# Interface mutations in a minibinder against endo-1,4-beta-xylanase

A tryptophan at the end of a strand marks this site on endo-1,4-beta-xylanase, the target of a 78-residue minibinder. Every structure and outcome described here is computed, and no affinity is measured.

Target sequence: VYNEGELEYNEEHQQGVLKLLERLKAKGTPVAALGVQSHLWGNRFDLNYKKFGKFLKNVADLGLKIMITELDVIDKDLPLDIAKRDRLVAIAYEDYLNTVLAEKAVIAVVNWGFTDRHNWITPSIPRQDGAPARPLPFDTNLQPKLAWNAIARAIDRSPKR

Starting binder: QRDRVHFIFPAPPHEPRLNLLFIFLPDGVRLPVIFPVGDGARNVSEVEADGRRFRVVIRVHKLPDGRLEIDVEVEDLN

Predicted structure:
């Protein structure tokens, strides 16, 4: 698996990775899958889902599988209010997964964590207001958040492989 | 029949303790798995989807450069 970050928001990077994969395949290098890290920013409304979906299709057309490898939602610039913040996080999960799971070459989704109790974003990309990050589908008490429901809906509604 | 998937993750400054994995298999089979993340971690889960049963074995190893190597093996039990 060739794993890459910063693909979702950057069309120039998408094109560069596609060219690299084409060269690797032409040389017979044994690459079976593209990994897309998918550390999303909850306040990034400029994600062009149509172009990203086309990028994923172009990767699939090379005969490659696709894996979402490090999915979470960075909440650094989202409102402090937990109810509002959790809704925005859930929307980011659902919109993203609806897009990527429409591509049948996507065969796995890995959340980078499970519960807000143990997440990499709180120590690595801290909020300016000092509140702990809430990037994951289960809260610090292991209860499902709106993001869990959003993930489950997207998976249940995804095309069969 | 057994299928194997091999992940190599970058070495972030802080790793989660548990990851959530969804595996998408043919004919609409979707397998949710929660697994511990840490050097030497091993998880064996039996998962049922649409009346079909699967065993998922996940092994986690830390590479010398700090990256995580995760092996996922899925066995159809039907």
């Amino acid at each position: 698996v060739y794993n890459e970050g910063e693909l979702e928001y950057n069309e120039e990077h998408q094109q560069g990775v596609l060219k690299l994969l084409e060269r690797l395949k032409a040389k017979g290098t044994p690459v079976a899958a593209l990994g897309v890290q998918s550390h999303l920013w909850g306040n990034r409304f400029d994600l062009n889902y149509k172009k990203f979906g086309k990028f994923l299709k172009n990767v699939a057309d090379l005969g490659l599988k696709i894996m979402i490898t490090e999915l979470d939602v960075i909440d650094k610039d989202l409102p402090l209010d937990i109810a509002k913040r959790d809704r925005l996080v859930a929307i980011a999960y659902e919109d993203y997964l609806n897009t990527v799971l429409a591509e049948k070459a996507v065969i796995a989704v890995v959340n980078w964590g499970f519960t807000d109790r143990h997440n990499w974003i709180t120590p690595s990309i801290p909020r300016q207001d000092g509140a702990p990050a809430r990037p994951l589908p289960f809260d610090t008490n292991l209860q499902p958040k709106l993001a869990w429901n959003a993930i489950a809906r997207a998976i249940d509604r995804s095309p069969k492989r | 029949q057994r299928d194997r998937v091999h992940f190599i993750f970058p070495a972030p400054p802080h790793e989660p303790r548990l990851n959530l994995l969804f595996i998408f298999l043919p004919d609409g089979v979707r397998l949710p798995v929660i697994f511990p993340v840490g050097d030497g971690a091993r998880n064996v889960s039996e998962v049922e989807a649409d009346g079909r049963r699967f065993r998922v074995v996940i092994r986690v190893h830390k590479l010398p450069d700090g990256r995580l190597e995760i092996d996922v093996e899925v066995e159809d039990l039907n």

The binder's second strand pairs with the target backbone from Ile107 to Phe114, a stretch that includes the tryptophan, Trp112. Its first strand lies against target Met67, Thr69 and Glu70, and the intervening loop reaches target His118, Trp120 and Pro123. Each round mutates the running best, and mutations are carried forward only when they improve the prediction.

## Round 1: F22Y and S45T

Binder Phe22, on the second strand, pairs with target Val109 and rests against it, Trp148, Ile151 and Ile155. Binder Ser45, on the fourth, has no lasting target contact. It seems from the prediction that the variant binds less strongly than the running best. Its placement is uncertain, but burying a hydroxyl among nonpolar side chains may be costly.

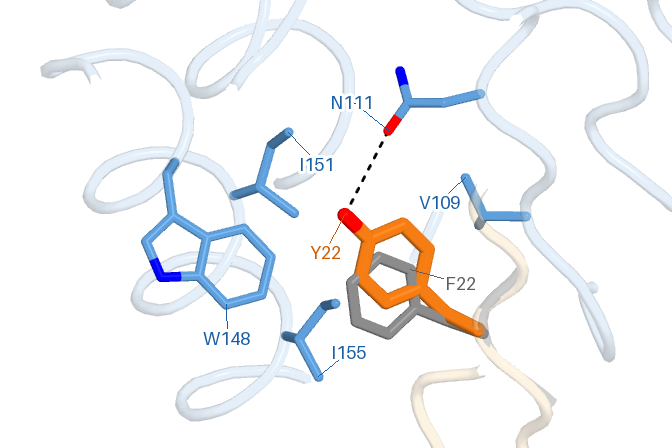
F22Y is shown with target Val109, Trp148, Ile151 and Ile155, with the old side chain gray, the new one orange and target residues blue. Here and below, any dashes link polar atoms that lie close in one sampled model; the text follows the consensus of the predictions, so the two can differ.

## Round 2: L20F and L25V

On the binder's second strand, Leu20 forms backbone hydrogen bonds with target Asn111 and Gly113 and contacts Phe114 and Trp148, while Leu25 grazes target Arg161. The variant is annotated as lowering predicted affinity. No reliable pose emerges, so contacts cannot show which mutation is responsible.

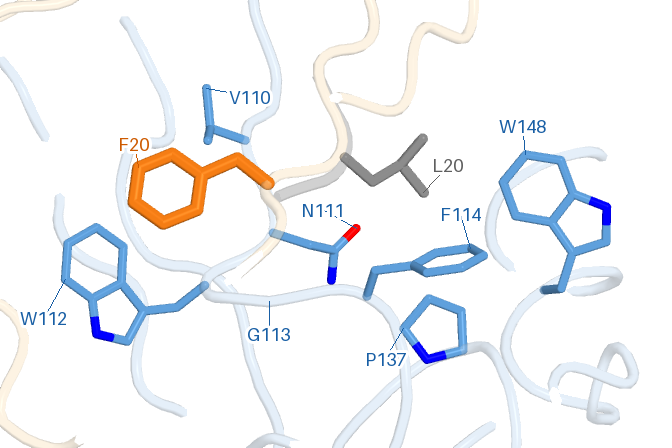
L20F is shown with target Asn111, Gly113, Phe114 and Trp148.

## Round 3: F7E and F24Y

Binder Phe7, on the first strand, covers target Met67, Thr69 and Val110. Binder Phe24, on the second, sits among target Leu101, Ile107, Val109, Ile155 and Arg161. Set against the running best, the variant is predicted to be a far weaker binder. It cannot be placed with confidence. Both mutations bring polar groups into largely nonpolar surroundings, and either could account for the loss.

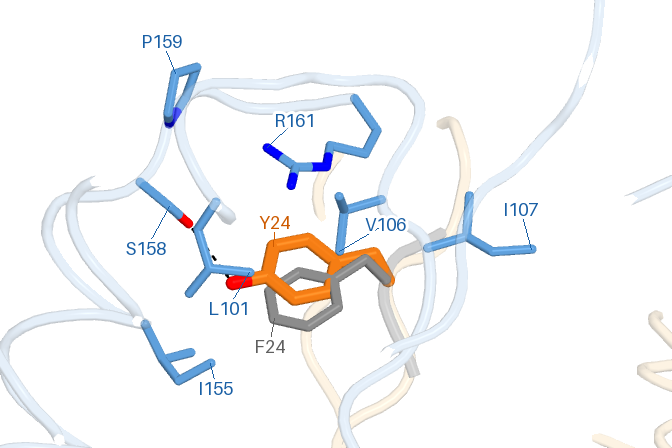
F24Y is shown with target Leu101, Ile107, Ile155 and Arg161.

## Round 4: L20Y and F22I

Binder Leu20 and Phe22 share target Trp148, with the former also reaching target Phe114 and the latter Val109, Ile151 and Ile155. In the model, the variant seems to bind about as strongly as the running best, and it is not retained. Binder Tyr20 keeps target Phe114 and Trp148 but loses the Gly113 hydrogen bond, while Ile22 keeps only target Val109 and Ile155. A larger residue beside a smaller one may be a compensating pair.

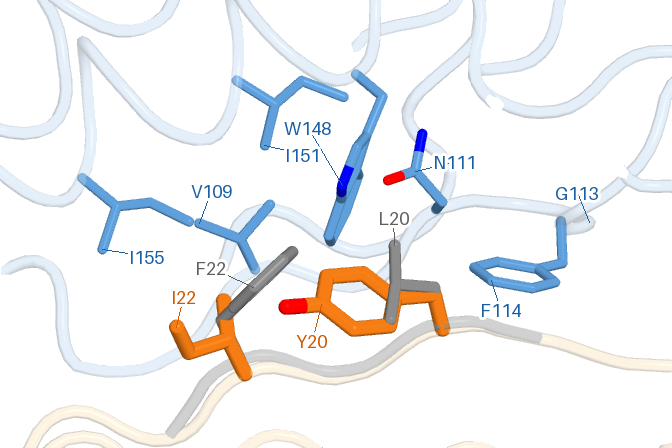
L20Y and F22I are shown with target Val109, Phe114, Trp148 and Ile155.

## Round 5: H14R and L20Q

His14, in the binder's loop, leans on target Trp120 and Pro123, and binder Leu20 on target Phe114 and Trp148. The computed annotation for this variant is affinity-lowering. Arg14 loses target Trp120, and Gln20 keeps its aromatic neighbours but loses the bond to target Gly113. Binder Asp27 also loses its backbone bond to target Arg161. Reduced loop packing or a polar amide between aromatic rings could be responsible.

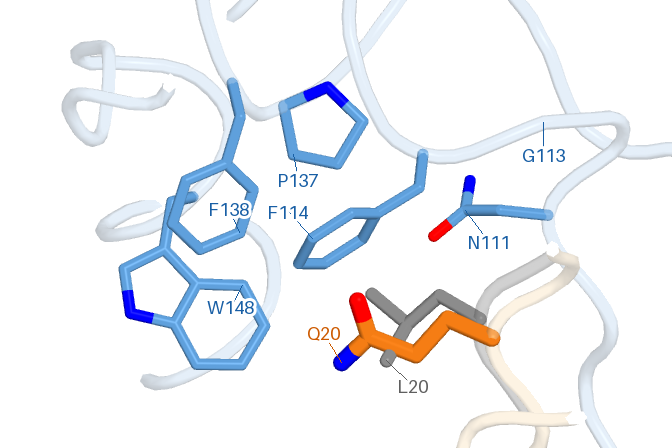
L20Q is shown with target Asn111, Gly113, Phe114 and Trp148.

## Round 6: F22I and F24V

Binder Phe22 and Phe24 both lie against target Val109 and Ile155, and Phe24 extends to target Leu101. Compared with the running best, the variant is a much weaker predicted binder. Its contacts are unresolved. Because F22I is tolerated alongside L20Y, suspicion falls on the smaller side chain at position 24, although removing both rings together may be what matters.

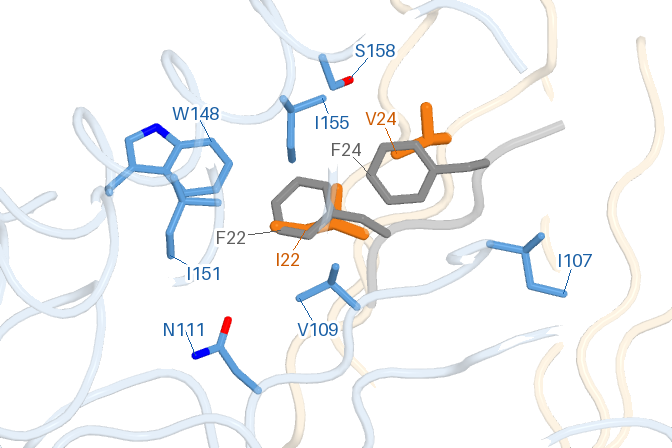
F22I and F24V are shown with target Ile107, Val109, Trp148 and Ile155.

## Round 7: P10K and P16Y

In the binder's loop, Pro10 touches target Glu70, and Pro16 touches target Trp112 and Gly113. The prediction suggests that the variant binds about as strongly as the running best, which stays in place. Lys10 only brushes target Glu70, forming no salt bridge, and Tyr16 finds no steady partner. Neither proline appears indispensable in this design.

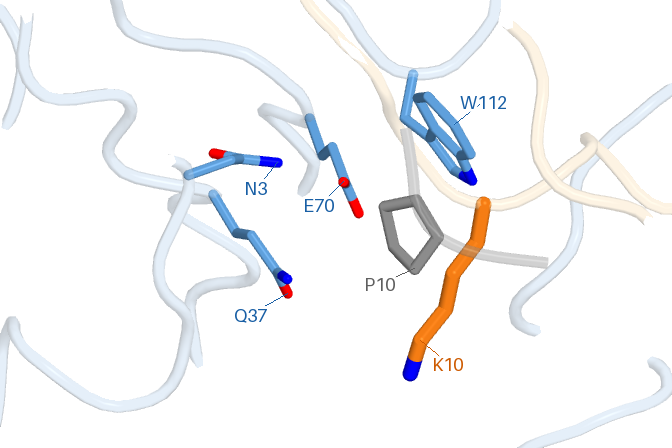
P10K is shown with target Asn3, Gln37, Glu70 and Trp112.

## Round 8: P16V and I34W

Binder Pro16 meets target Trp112 and Gly113, while Ile34, on the binder's third strand, meets target Phe114. The variant is classed as affinity-lowering in the prediction. No dependable arrangement of the complex results. Since position 16 accepts tyrosine in round 7, crowding by the bulky Trp34 is plausible, though valine could also distort the loop.

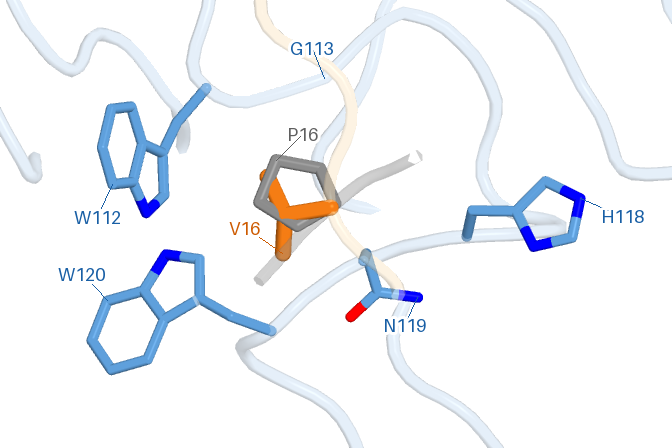
P16V is shown with target Trp112, Gly113, His118 and Trp120.

## Round 9: L20F and I23V

Binder Leu20 sits against target Asn111, Phe114 and Trp148, and Ile23, on the same strand, skims target Ile107. Relative to the running best, the variant is expected to be a weaker binder. Its pose is uncertain. L20F now accompanies two losses with different peripheral mutations, which implicates the phenylalanine. Ring size alone is an incomplete explanation, since tyrosine fits here when paired with F22I.

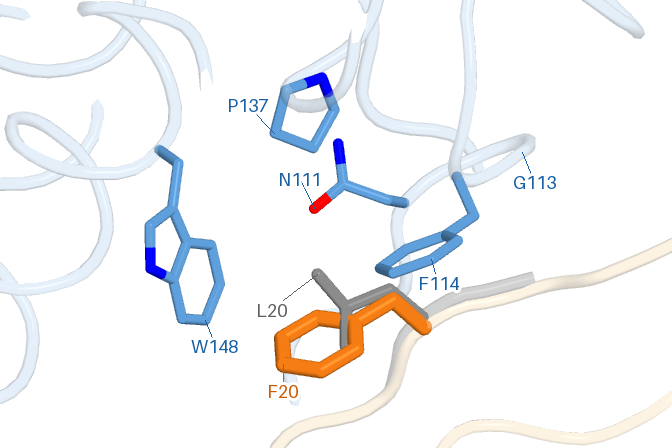
L20F is shown with target Asn111, Phe114, Pro137 and Trp148.

## Round 10: V5L and I8V

On the binder's first strand, Val5 contacts target Met67, and Ile8 just reaches target Asn3. It seems from the model that the variant binds more strongly than the running best, and both mutations are carried forward. Leu5 and Val8 keep the same partners, so the contacts do not explain the gain. The longer leucine may fit the flexible methionine more closely.

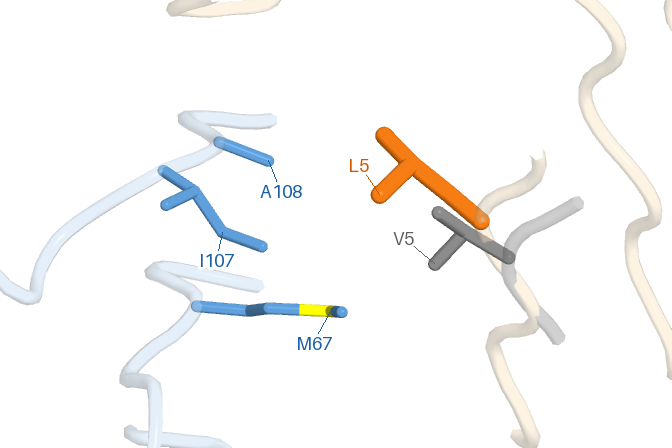
V5L is shown with target Met67, Ile107 and Ala108.

## Round 11: L5Q and L21G

Binder Leu5 rests on target Met67, and Leu21, on the second strand, lightly touches target Ala108, Val109 and Val110. The variant is annotated as reducing computed affinity. Gln5 has no stable contact, Gly21 remains marginal, and binder Phe7 loses target Val110. Glutamine probably suits the methionine poorly, and glycine may loosen the pairing strand.

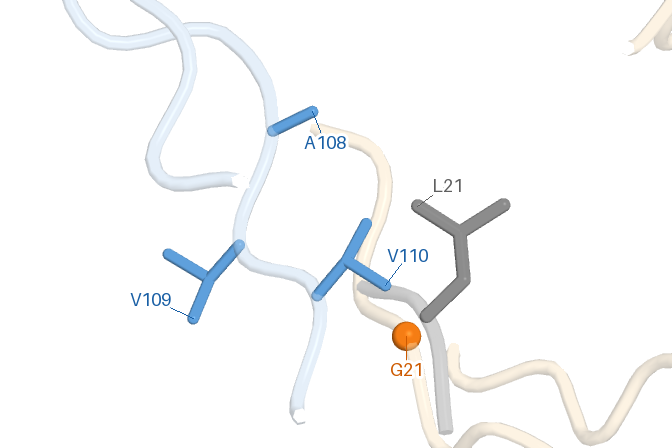
L21G is shown with target Ala108, Val109 and Val110.

## Round 12: L18G and L25A

Near opposite ends of the binder's second strand, Leu18 lies against target Phe114 and Leu25 grazes target Arg161. Set against the running best, the variant is a far weaker binder in the prediction. Gly18 scarcely reaches the target, Ala25 has no steady contact, and binder Pro16 and Asn19 both lose target Trp112. The likelier cause is L18G, which removes packing and adds flexibility beside the loop.

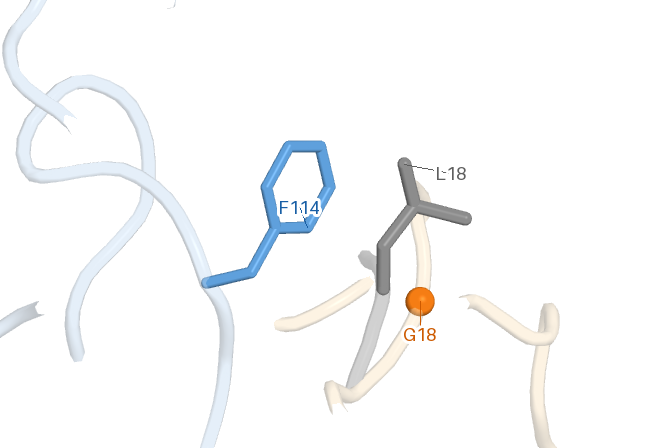
L18G is shown with target Phe114.

## Round 13: H14P and R17D

In the binder's loop, His14 contacts target Trp120 and Pro123, and Arg17 contacts target His118. The modelled variant appears to bind less strongly than the running best. Pro14 only skims target Trp120 and Ser124, whereas Asp17 keeps target His118 and adds a hydrogen bond to it. Lost packing or a constrained backbone at position 14 may outweigh the new bond.

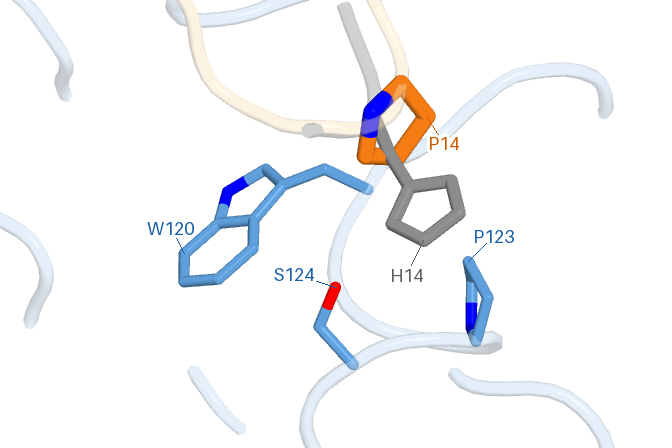
H14P is shown with target Trp120, Pro123 and Ser124.

## Round 14: P10F and F22L

Binder Pro10 touches target Glu70, and binder Phe22 spans target Val109, Trp148, Ile151 and Ile155. The prediction labels the variant affinity-lowering. Phe10 makes only glancing contacts, and Leu22 keeps its backbone bond but packs against target Ile155 alone. An underfilled hydrophobic patch is a likely cause, despite new contacts from the binder's loop to target Trp112 and Trp120.

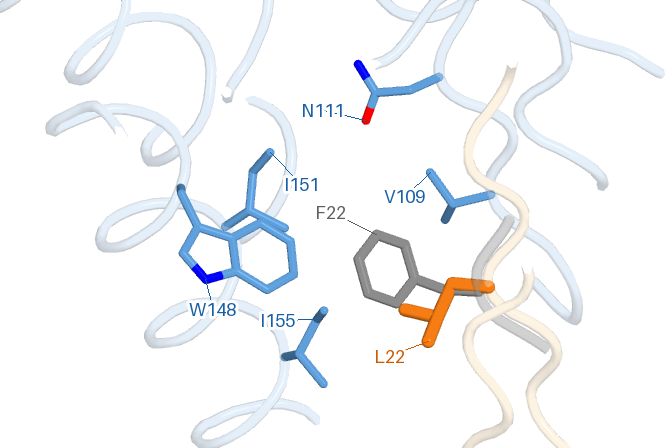
F22L is shown with target Val109, Trp148, Ile151 and Ile155.

## Round 15: F7L and P16G

Binder Phe7 now covers target Met67, Thr69, Ala108 and Val110, and binder Pro16 meets target Trp112 and Gly113. Beside the running best, the variant is a weaker predicted binder. Leu7 retains only target Met67, Gly16 has no consistent partner, and binder His14 loses target Trp120. Leucine may lack the reach needed here, and glycine may leave the loop too mobile.

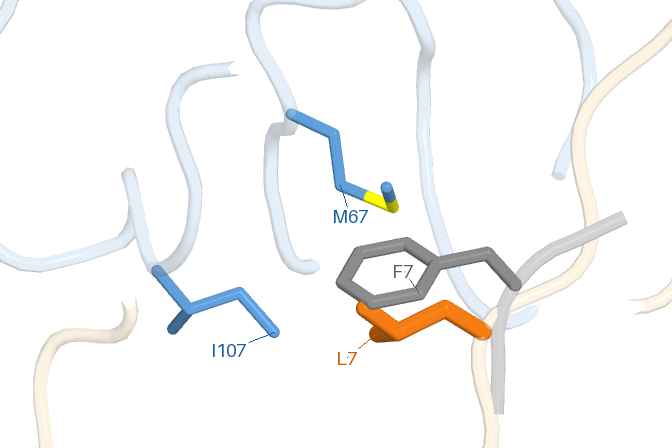
F7L is shown with target Met67 and Ile107, with the old binder laid onto the new pose.

## Round 16: P12R and N19A

Binder Pro12, in the loop, rests on target Trp112. Binder Asn19, on the second strand, contacts target Val110 and Trp112 and hydrogen-bonds to the Gly113 backbone. It seems from the computation that the variant binds more strongly than the running best, and both mutations are kept.

Arg12 forms a salt bridge with target Glu70 and a hydrogen bond with target Gln37. Ala19 makes only faint contacts, but binder Leu18 gains a backbone bond to target Gly113. The new polar pairing probably outweighs the packing lost, including that of binder His14 on target Trp120, though alanine may also help the strand settle.

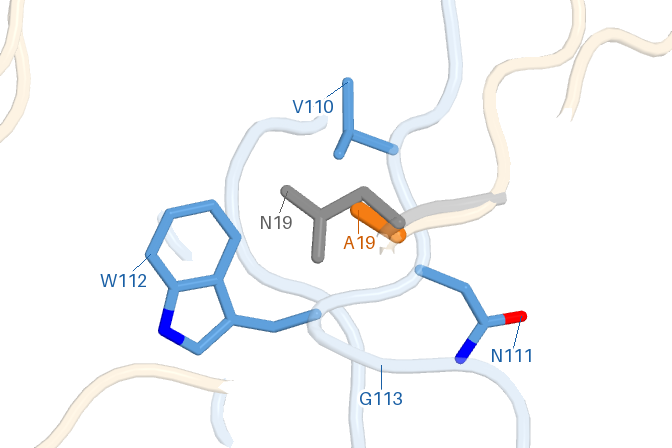
N19A is shown with target Val110, Asn111, Trp112 and Gly113.

## Round 17: F7M and F9H

On the binder's first strand, Phe7 contacts target Met67, Thr69 and Val110, and Phe9 contacts target Thr69, Glu70 and Trp112. Set against the running best, the variant is predicted to be a stronger binder, and both mutations are carried forward. Met7 and His9 preserve these contacts, and His9 adds a hydrogen bond to target Glu70. Binder Leu5 gains target Ile107, and binder Arg12 and Pro16 gain target Trp120. Histidine plausibly suits the carboxylate better than a nonpolar ring does, while unbranched methionine may reach where leucine cannot.

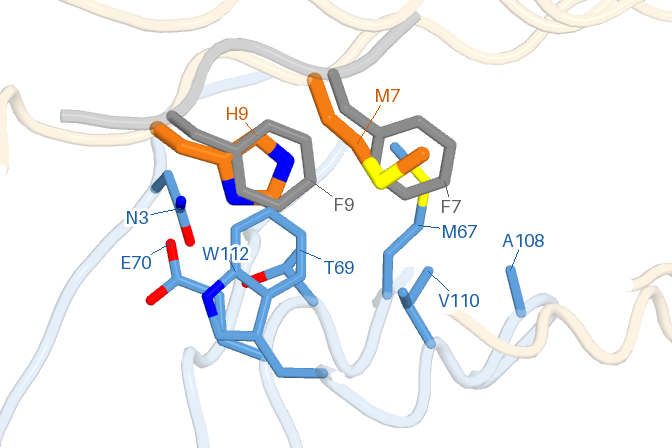
F9H and F7M are shown with target Met67, Thr69, Glu70, Val110 and Trp112.

## Round 18: Q1G and R12P

Gln1, at the binder's N-terminus, has no persistent target contact, whereas binder Arg12 engages target Gln37, Glu70 and Trp120. The variant is annotated as sharply lowering predicted affinity and is not kept. Gly1 likewise has no steady partner, and Pro12 loses the arginine's interactions, merely brushing target Trp112. With position 1 outside the interface, the result points strongly to Arg12 and supports a role for it in round 16.

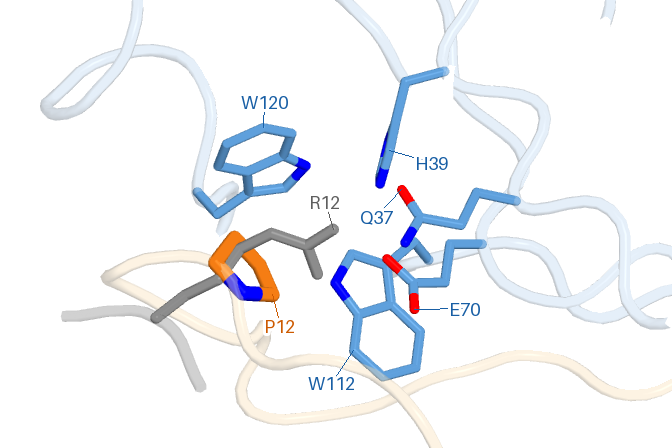
R12P is shown with target Gln37, Glu70, Trp112 and Trp120.

## The resulting design

The overall best is the round 17 design, which carries V5L, F7M, I8V, F9H, P12R and N19A. It is predicted to bind far more strongly than the starting binder, and its interface is modelled with confidence.

Final binder: QRDRLHMVHPARPHEPRLALLFIFLPDGVRLPVIFPVGDGARNVSEVEADGRRFRVVIRVHKLPDGRLEIDVEVEDLN

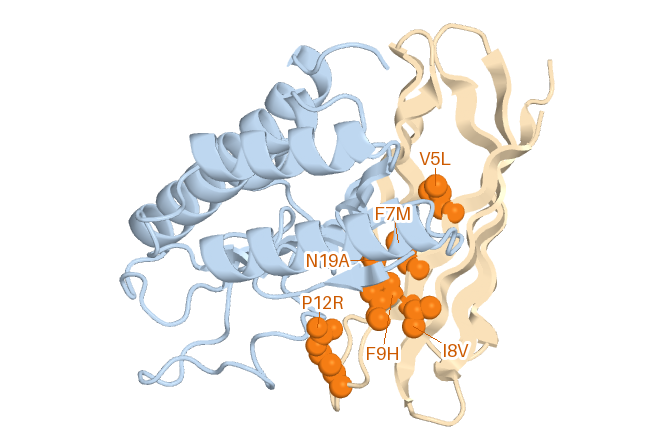
The final complex shows the target in pale blue and the binder in pale orange, with side chains that differ from the start as orange spheres.

## What the target wants from a binder

The predictions favor a strand that pairs with the target backbone from Ile107 to Phe114 and presents hydrophobic side chains at alternating positions. Binder Leu18 covers target Phe114, while binder Phe22 and Phe24 fill the patch around target Val109 and Ile155. Leucine is the preferred residue at binder position 20, with Tyr20 plus Ile22 a comparable combination.

On the first strand, they favor nonpolar side chains with enough reach, such as binder Leu5 and Met7 against target Met67. Around target Glu70 the preference turns polar, with a hydrogen-bonding ring at binder position 9 and an arginine at position 12 that also reaches target Gln37 and Trp120. Alongside that arginine, alanine suffices at binder position 19, and histidine remains the best-supported choice at position 14.

Because mutations come in pairs, individual liabilities are inferred. The predictions argue against added polarity at binder positions 5, 7, 22 and 24, uncompensated shrinking at 22 and 24, and extra bulk at 20 or 34 without room for it. They also disfavor glycine in the pairing strand and, most clearly, removal of the arginine that meets target Glu70.